Changes to a minibinder against a phage T4 protein

The target is the uncharacterized 17.1 kDa protein in the Gp30-rIII intergenic region of Enterobacteria phage T4.

Target sequence: MSELEIRSNFRWPSCALSNFAQWPFVMDGIQFGGLEGFLQGCKVKNVEQQRRIFGLSGLAAQQAGRSYARAQDRGTLFWLGVPFSRYSPAWKELYTNAYFEAAIQNKGFRDALQASKGKVLKHSIASGLTKDDTILTEAEFIDVLNLLRDSL

Starting binder sequence: MSAEEEVERAMERYKGEPVEKIPELLDILGEIVLKHGLSEEQAEAIARRLARFLREEEGMSEEMVEQLVTLFYIIVDALREAAQ

The two are predicted to dock like this:
């Protein structure tokens, strides 16, 4: 069974499955520039800044999150100012919903998911990072993509 | 050196660099804002100059320009927050 390495700078469909891909979506009345904006914004306590980061994608989203992570505990995430644990089932439910909304609302993402069927998904850049190191591990990322492939 | 001179020097340093390097420029611009104690109005002037640089000198799309200018404001706010 062949492998598909997911990276933003790899050829389609790999780039289209990366969190950097520009798949805008609406969830809970909030507009997101893509999944990277969602993920990075969840690190941010300040609601105004969180909403601004949610609207970003790719490089801009990643760097915005880096600017705030310098002073931030990775075990605590925020949803519209309300703190919650990165380790809680609530986080898994929230990001799973975000990935589903991105796929539901973007044919390009669905097409890439379909094209990836039959391949073993990998994201080796995140390999070795634990839940203490990142808000979304390789396993969490791959598991949600597999769920999307099986459901859509 | 004035904030304006520092801004122009920084932009000249990043002329022709790939987009992946632009966040480094934005960090430098944010540090200039903090170093000189610039007002919000003065930071907005830098943001407008940055937008022109990205659009006219680097040839970036309007969407990319908007994203990077938004990032600049986020960086400035983060730096000010950390300095409290």
């Amino acid at each position: 069974m062949s492998e598909l390495e997911i990276r933003s700078n790899f050829r389609w469909p790999s780039c289209a499955l990366s969190n950097f891909a520009q798949w805008p979506f609406v969830m809970d009345g909030i507009q997101f520039g893509g999944l990277e904006g969602f993920l990075q914004g969840c690190k941010v306590k300040n609601v105004e800044q969180q909403r601004r980061i949610f609207g970003l994608s790719g490089l801009a989203a990643q760097q915005a999150g880096r600017s705030y992570a310098r002073a931030q505990d990775r075990g605590t995430l925020f949803w519209l100012g309300v703190p919650f644990s990165r380790y809680s089932p609530a986080w898994k439910e929230l990001y799973t919903n975000a990935y589903f909304e991105a796929a539901i609302q973007n044919k390009g993402f669905r097409d890439a998911l379909q094209a990836s069927k039959g391949k073993v998904l990998k994201h080796s850049i995140a390999s070795g990072l634990t839940k203490d190191d990142t808000i979304l591990t390789e396993a969490e990322f791959i598991d949600v993509l597999n769920l999307l492939r099986d459901s859509l | 050196m004035s904030a304006e001179e520092e801004v122009e020097r920084a932009m000249e340093r990043y002329k022709g660099e790939p987009v992946e390097k632009i966040p480094e420029l934005l960090d430098i611009l944010g540090e200039i804002v903090l170093k000189h104690g610039l007002s919000e109005e003065q930071a907005e002037a830098i943001a407008r100059r940055l937008a022109r640089f990205l659009r006219e000198e680097e040839g970036m799309s309007e969407e990319m320009v908007e994203q990077l200018v938004t990032l600049f404001y986020i960086i400035v706010d983060a730096l000010r927050e950390a300095a409290q």

All structures and binding changes here are computed predictions rather than measurements.

Problem: With the starting binder as the reference, choose one label for the predicted effect of A83E: beneficial, detrimental, or neutral.

Solution: Neutral, so the reference stays. Position 83, in binder helix 4, makes no steady target contact as alanine or glutamate. Elsewhere, binder E63 loses its hydrogen bond to target Q22, which suggests that this bond is dispensable.

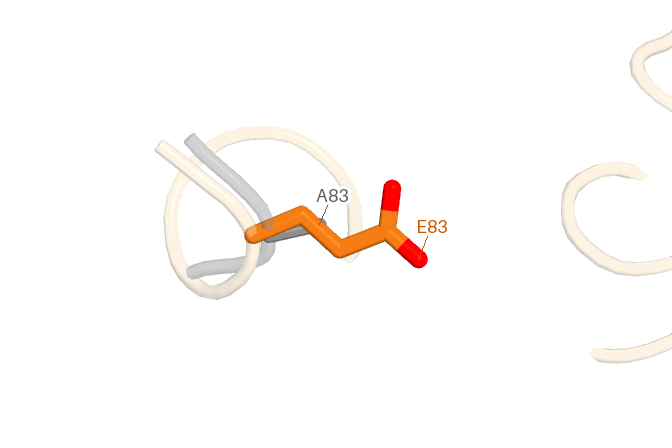
A83E, with the old side chain gray and the new one orange; target residues, otherwise blue, are too distant to appear. Throughout, dashed lines are the polar contacts of just the one model drawn; the text counts only contacts that most of the models share.

Problem: True or false: the K15R, E63S mutant is predicted to bind less tightly than the reference.

Solution: False; it is predicted to bind more tightly and becomes the reference. Binder loop position 15 has no lasting target contact with either side chain. In helix 4, E63 hydrogen bonds to target Q22, which the shorter serine only grazes. These contacts do not explain the gain, and neither change can be credited alone.

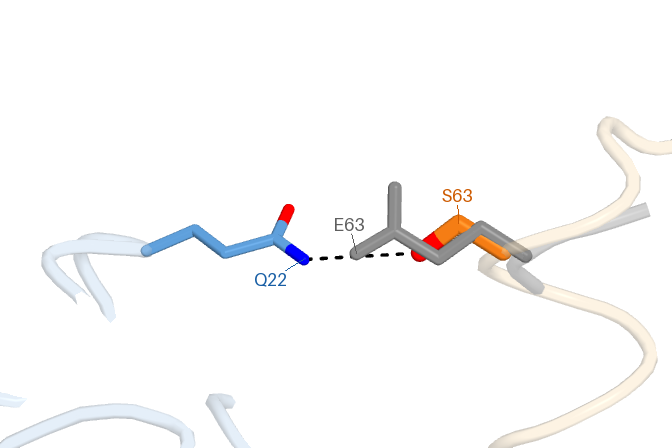
E63S beside target Q22.

Problem: Does A78Y reduce predicted binding?

Solution: Yes, sharply, and it is discarded. A78, in binder helix 4, rests against target S67 and Y68, whereas the mutant cannot be placed reliably on the target. A spot that suits a methyl group probably lacks room for an aromatic ring.

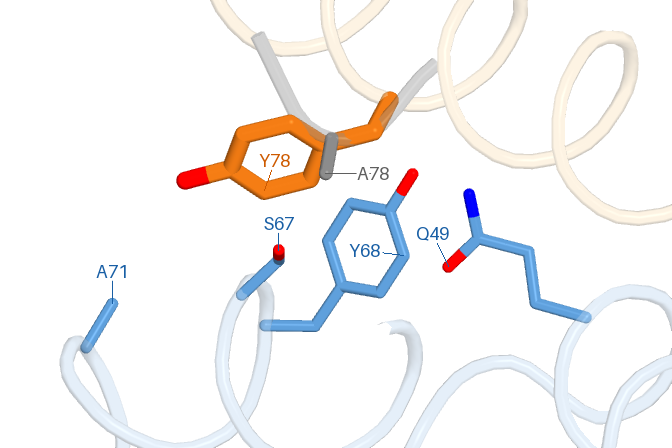
A78Y with target Q49, S67, Y68 and A71.

Problem: Should I expect P23S, Q67T and I75T together to leave binding intact, or change it?

Solution: Expect a large change for the worse; the reference stays. P23, in binder helix 2, lies against target L59 and Q63. In helix 4, Q67 touches target L56 and hydrogen bonds to target S57, including its backbone, while binder I75 brushes target S67. The mutant has no dependable docked position. Threonine may be too short to replace glutamine, but any of the changes could be responsible.

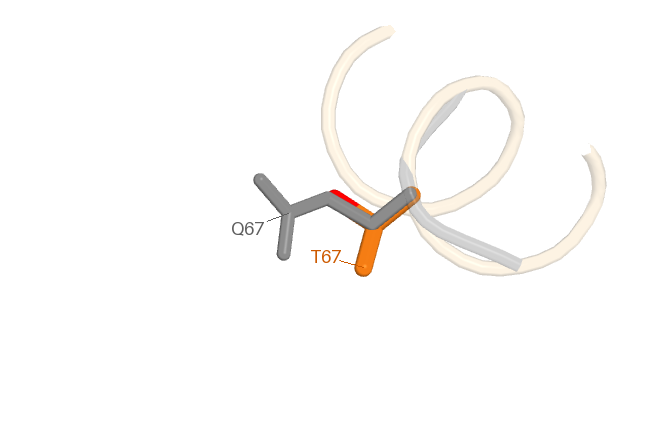
Q67T, with the old binder laid onto the new pose and no target residue near enough to draw.

Problem: Is the predicted effect of I74V beneficial, detrimental, or neutral?

Solution: Neutral, so the reference keeps I74. This helix 4 residue nestles against target R52, A64 and Y68. Valine, also branched and nonpolar but a carbon smaller, trades target R52 for I53. Binder T70 and Y73 now meet target R52, while binder P23 leaves target L59. Binder D77 exchanges its bonds to target Q49 and R52 for a hydrogen bond to target Y68. The gains and losses may cancel.

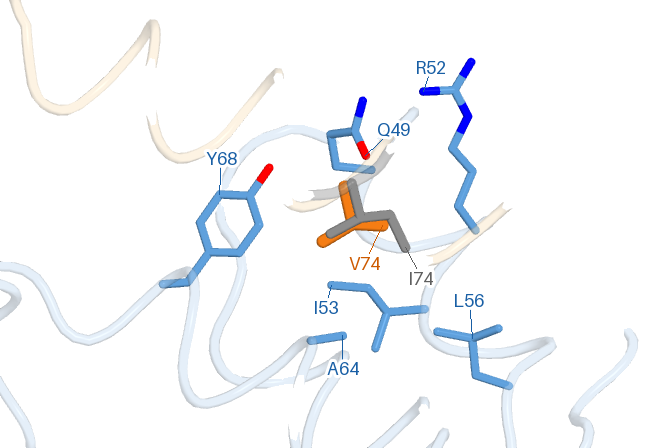
I74V among target Q49, R52, I53, L56, A64 and Y68.

Problem: True or false: the E20W, T70L mutant has weaker modelled binding than the reference.

Solution: True, far weaker, and both changes are dropped. E20, in binder helix 2, skims target L59, and T70, in helix 4, leans on target L56. No convincing complex emerges for the mutant. Either larger, hydrophobic replacement might crowd these leucines, but their effects cannot be separated.

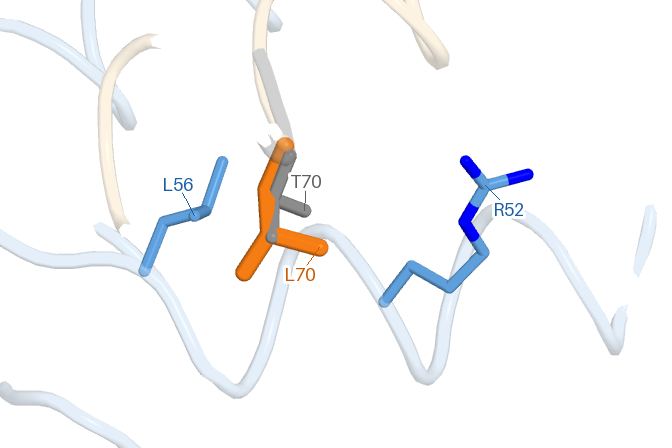
T70L with target R52 and L56.

Problem: Does Q67Y weaken computed binding?

Solution: Yes, greatly, so Q67 remains. The binder's glutamine lies along target L56 and offers its amide to target S57; with tyrosine, the binder's placement is uncertain. A rigid ring probably cannot reproduce that hydrogen bond geometry, despite its hydroxyl.

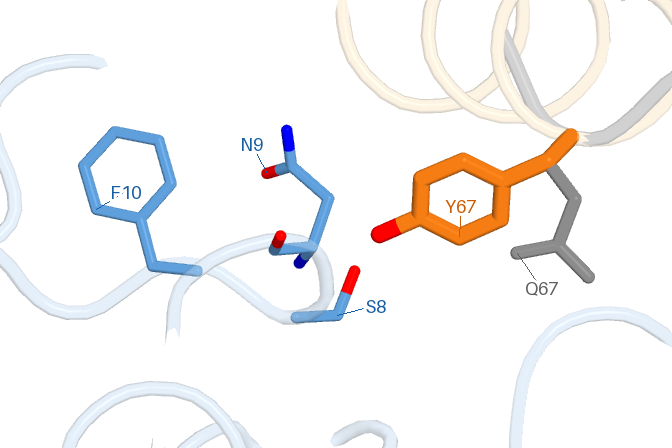
Q67Y with target S8, N9 and F10, the old binder overlaid on the new pose.

Problem: Should I expect I74R to preserve binding, or alter it?

Solution: Expect much weaker binding; the change is rejected. Binder I74 fits against target R52, A64 and Y68, but the mutant finds no clear seat. Arginine would bring a long, positive side chain into a largely nonpolar patch beside target R52, a likely mismatch in both size and charge.

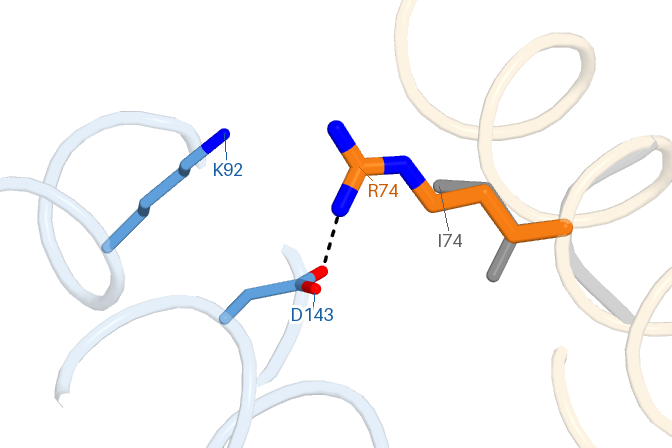
I74R with target K92 and D143, the old binder overlaid on the new pose.

Problem: Choose one label for Y73H in the predictions: beneficial, detrimental, or neutral.

Solution: Beneficial, and this mutant becomes the reference. At this position in binder helix 4, both tyrosine and the smaller histidine make only glancing contact with target R52, leaving the gain unexplained.

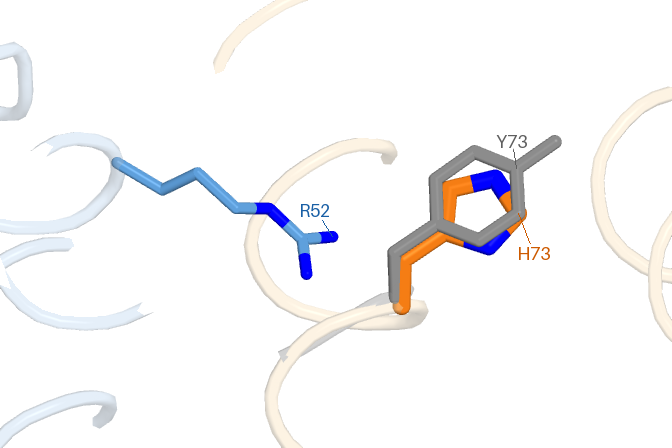
Y73H beside target R52.

Problem: True or false: the Q67N mutant is expected to bind less tightly than the reference.

Solution: True; predicted binding falls steeply, and the reference stands. Asparagine keeps the hydrogen bond to the backbone of target S57 and gains contact with target A60, but loses the other S57 bond and the packing against target L56. Elsewhere, binder D27 gains a salt bridge to target R66 and binder S63 a hydrogen bond to target Q22, while binder A78 leaves target S67. Since asparagine carries the same amide on a shorter arm, glutamine's reach appears to matter.

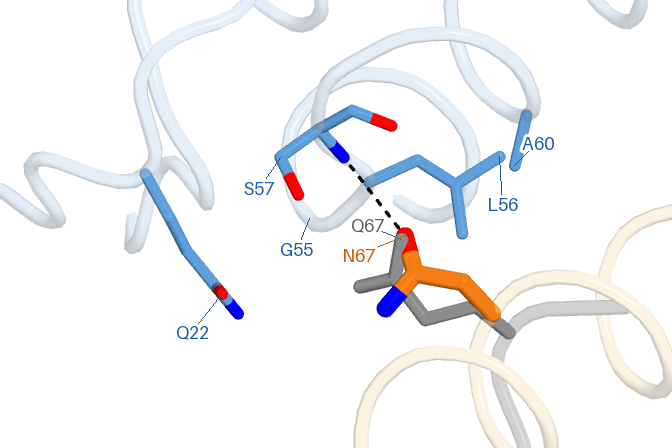
Q67N with target Q22, G55, L56, S57 and A60.

Problem: Does I74Q reduce modelled binding?

Solution: Yes, severely, and it is set aside. The packing of binder I74 against target R52, A64 and Y68 gives way to an uncertain complex. Glutamine is uncharged, so repulsion cannot explain every loss here; polarity or the missing branched shape may count too.

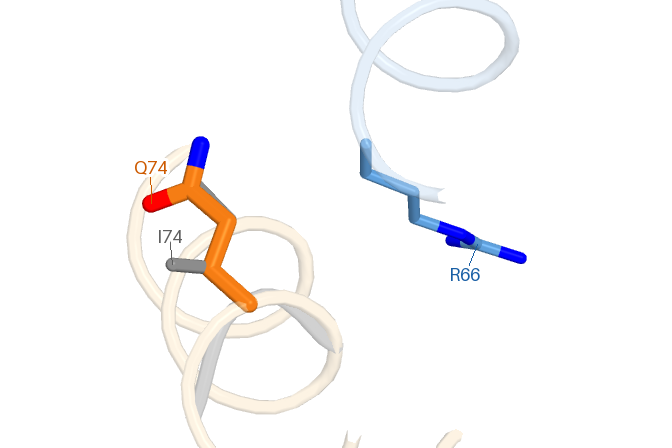
I74Q with target R66, the old binder overlaid on the new pose.

Problem: Should I expect binding to stay intact with P23S, I74M and I75T, or to change?

Solution: Expect it to become far weaker; none is kept. In the reference, binder P23 meets target L59 and Q63, binder I74 meets target R52, A64 and Y68, and binder I75 scarcely reaches target S67. The mutant yields no trustworthy arrangement. Flexible methionine may fit poorly, but P23S and I75T also appear in the earlier triple mutant and could account for both losses.

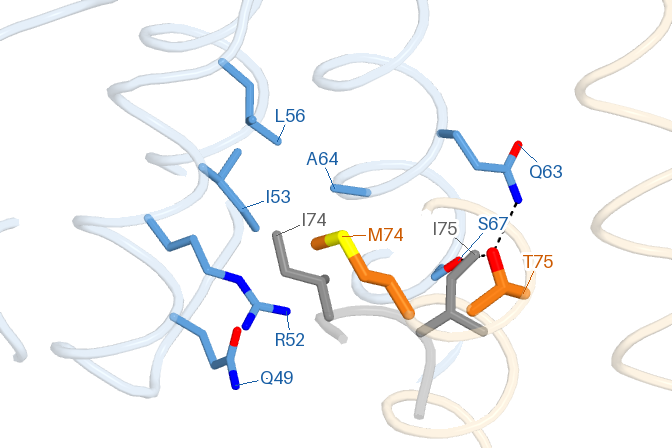
I74M and I75T with target Q49, R52, I53, L56, Q63, A64 and S67.

Problem: Which label fits the computed effect of D77E: beneficial, detrimental, or neutral?

Solution: Beneficial, so E77 enters the reference. In binder helix 4, D77 hydrogen bonds to target Q49 and forms a salt bridge with target R52. Glutamate gives up both and instead rests against Q49, while binder I74 gains contact with target I53. The extra methylene may allow closer packing that outweighs the lost polar bonds.

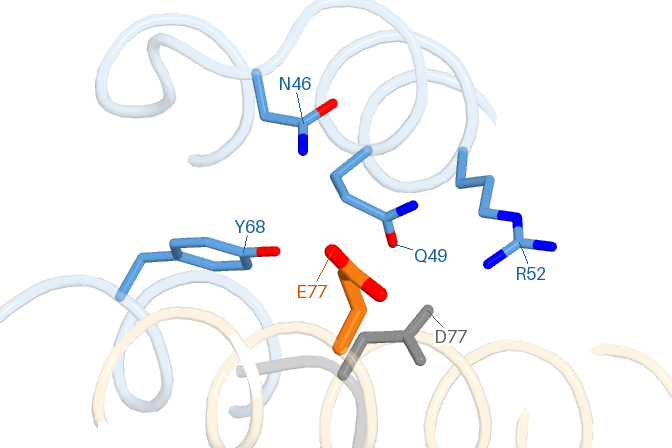
D77E with target N46, Q49, R52 and Y68.

Problem: True or false: predicted binding is weaker for the T70W mutant than for the reference.

Solution: True, by a wide margin, so T70 stays. The binder's threonine sits against target L56, whereas tryptophan leaves the docking unresolved. Its bulky rings probably do not fit, a reading consistent with the earlier mutant containing T70L.

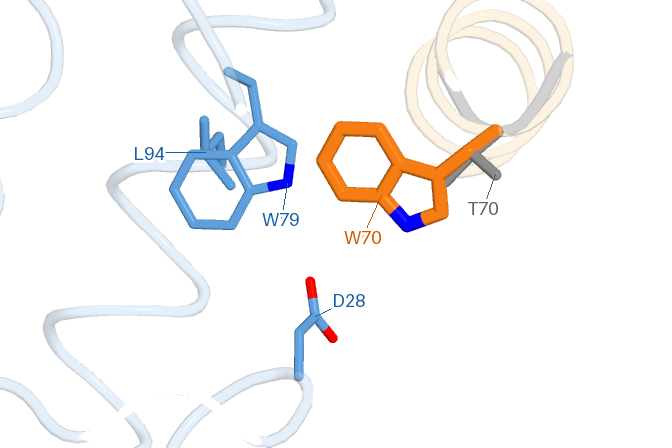
T70W with target D28, W79 and L94, the old binder overlaid on the new pose.

Problem: Do E40D, H73Y and I74V together reduce predicted binding?

Solution: No, they slightly increase it, and all are kept. Position 40, in binder helix 3, has no steady target contact before or after. Binder position 73 still only brushes target Q49 and R52, and V74 retains isoleucine's contacts with target R52, I53, A64 and Y68. Nothing here explains the gain or singles out one change. Earlier, valine alone is neutral and histidine beats tyrosine, so these effects may depend on the surrounding sequence.

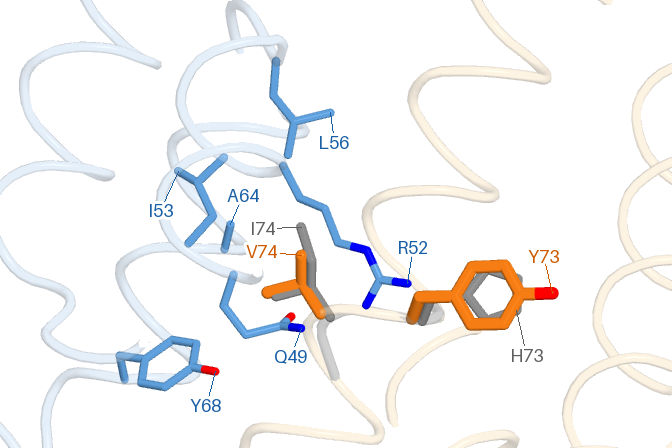
I74V and H73Y with target Q49, R52, I53, L56, A64 and Y68.

The best design overall carries K15R, E40D, E63S, I74V and D77E. Its interface is modelled with confidence, and it is predicted to bind far better than the starting binder.

Final binder sequence: MSAEEEVERAMERYRGEPVEKIPELLDILGEIVLKHGLSDEQAEAIARRLARFLREEEGMSESMVEQLVTLFYVIVEALREAAQ

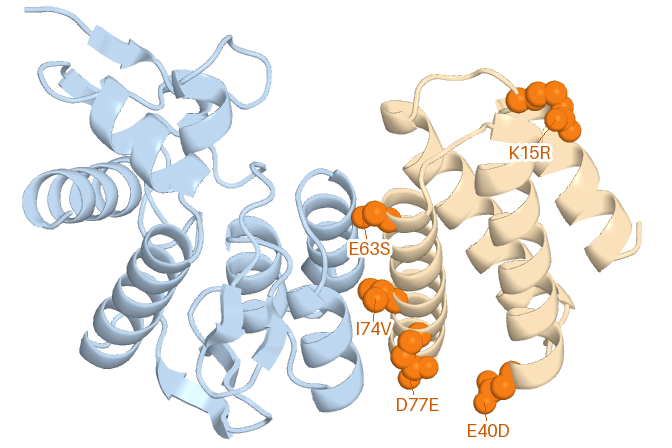
The final complex, with the target pale blue, the binder pale orange and side chains that differ from the start as orange spheres.

The predictions favor an interface carried by binder helix 4. Position 67 calls for glutamine, which lies against target L56 and hydrogen bonds to target S57 and the backbone of G55 and S57. Position 74 suits a compact, branched hydrophobic residue, valine or isoleucine, against target R52, I53, A64 and Y68. Small side chains are favored on either side: binder T70 against target R52 and L56, and binder A78 against target S67 and Y68. At position 77, facing target Q49, glutamate is preferred to aspartate.

Other contacts in the final model are not tested individually. Binder P23 meets target L59 and Q63, binder L71 meets target A60, Q63 and A64, and binder E81 hydrogen bonds to target N46 and touches target Y68.

The predictions disfavor a shorter amide or an aromatic ring at binder position 67, large aromatics at 70 and 78, and long polar or positive side chains at 74. P23S and I75T warrant caution, though they appear only alongside other changes. Overall, the modelled site seems to reward side chains of fitting length and shape more than added bulk or salt bridges.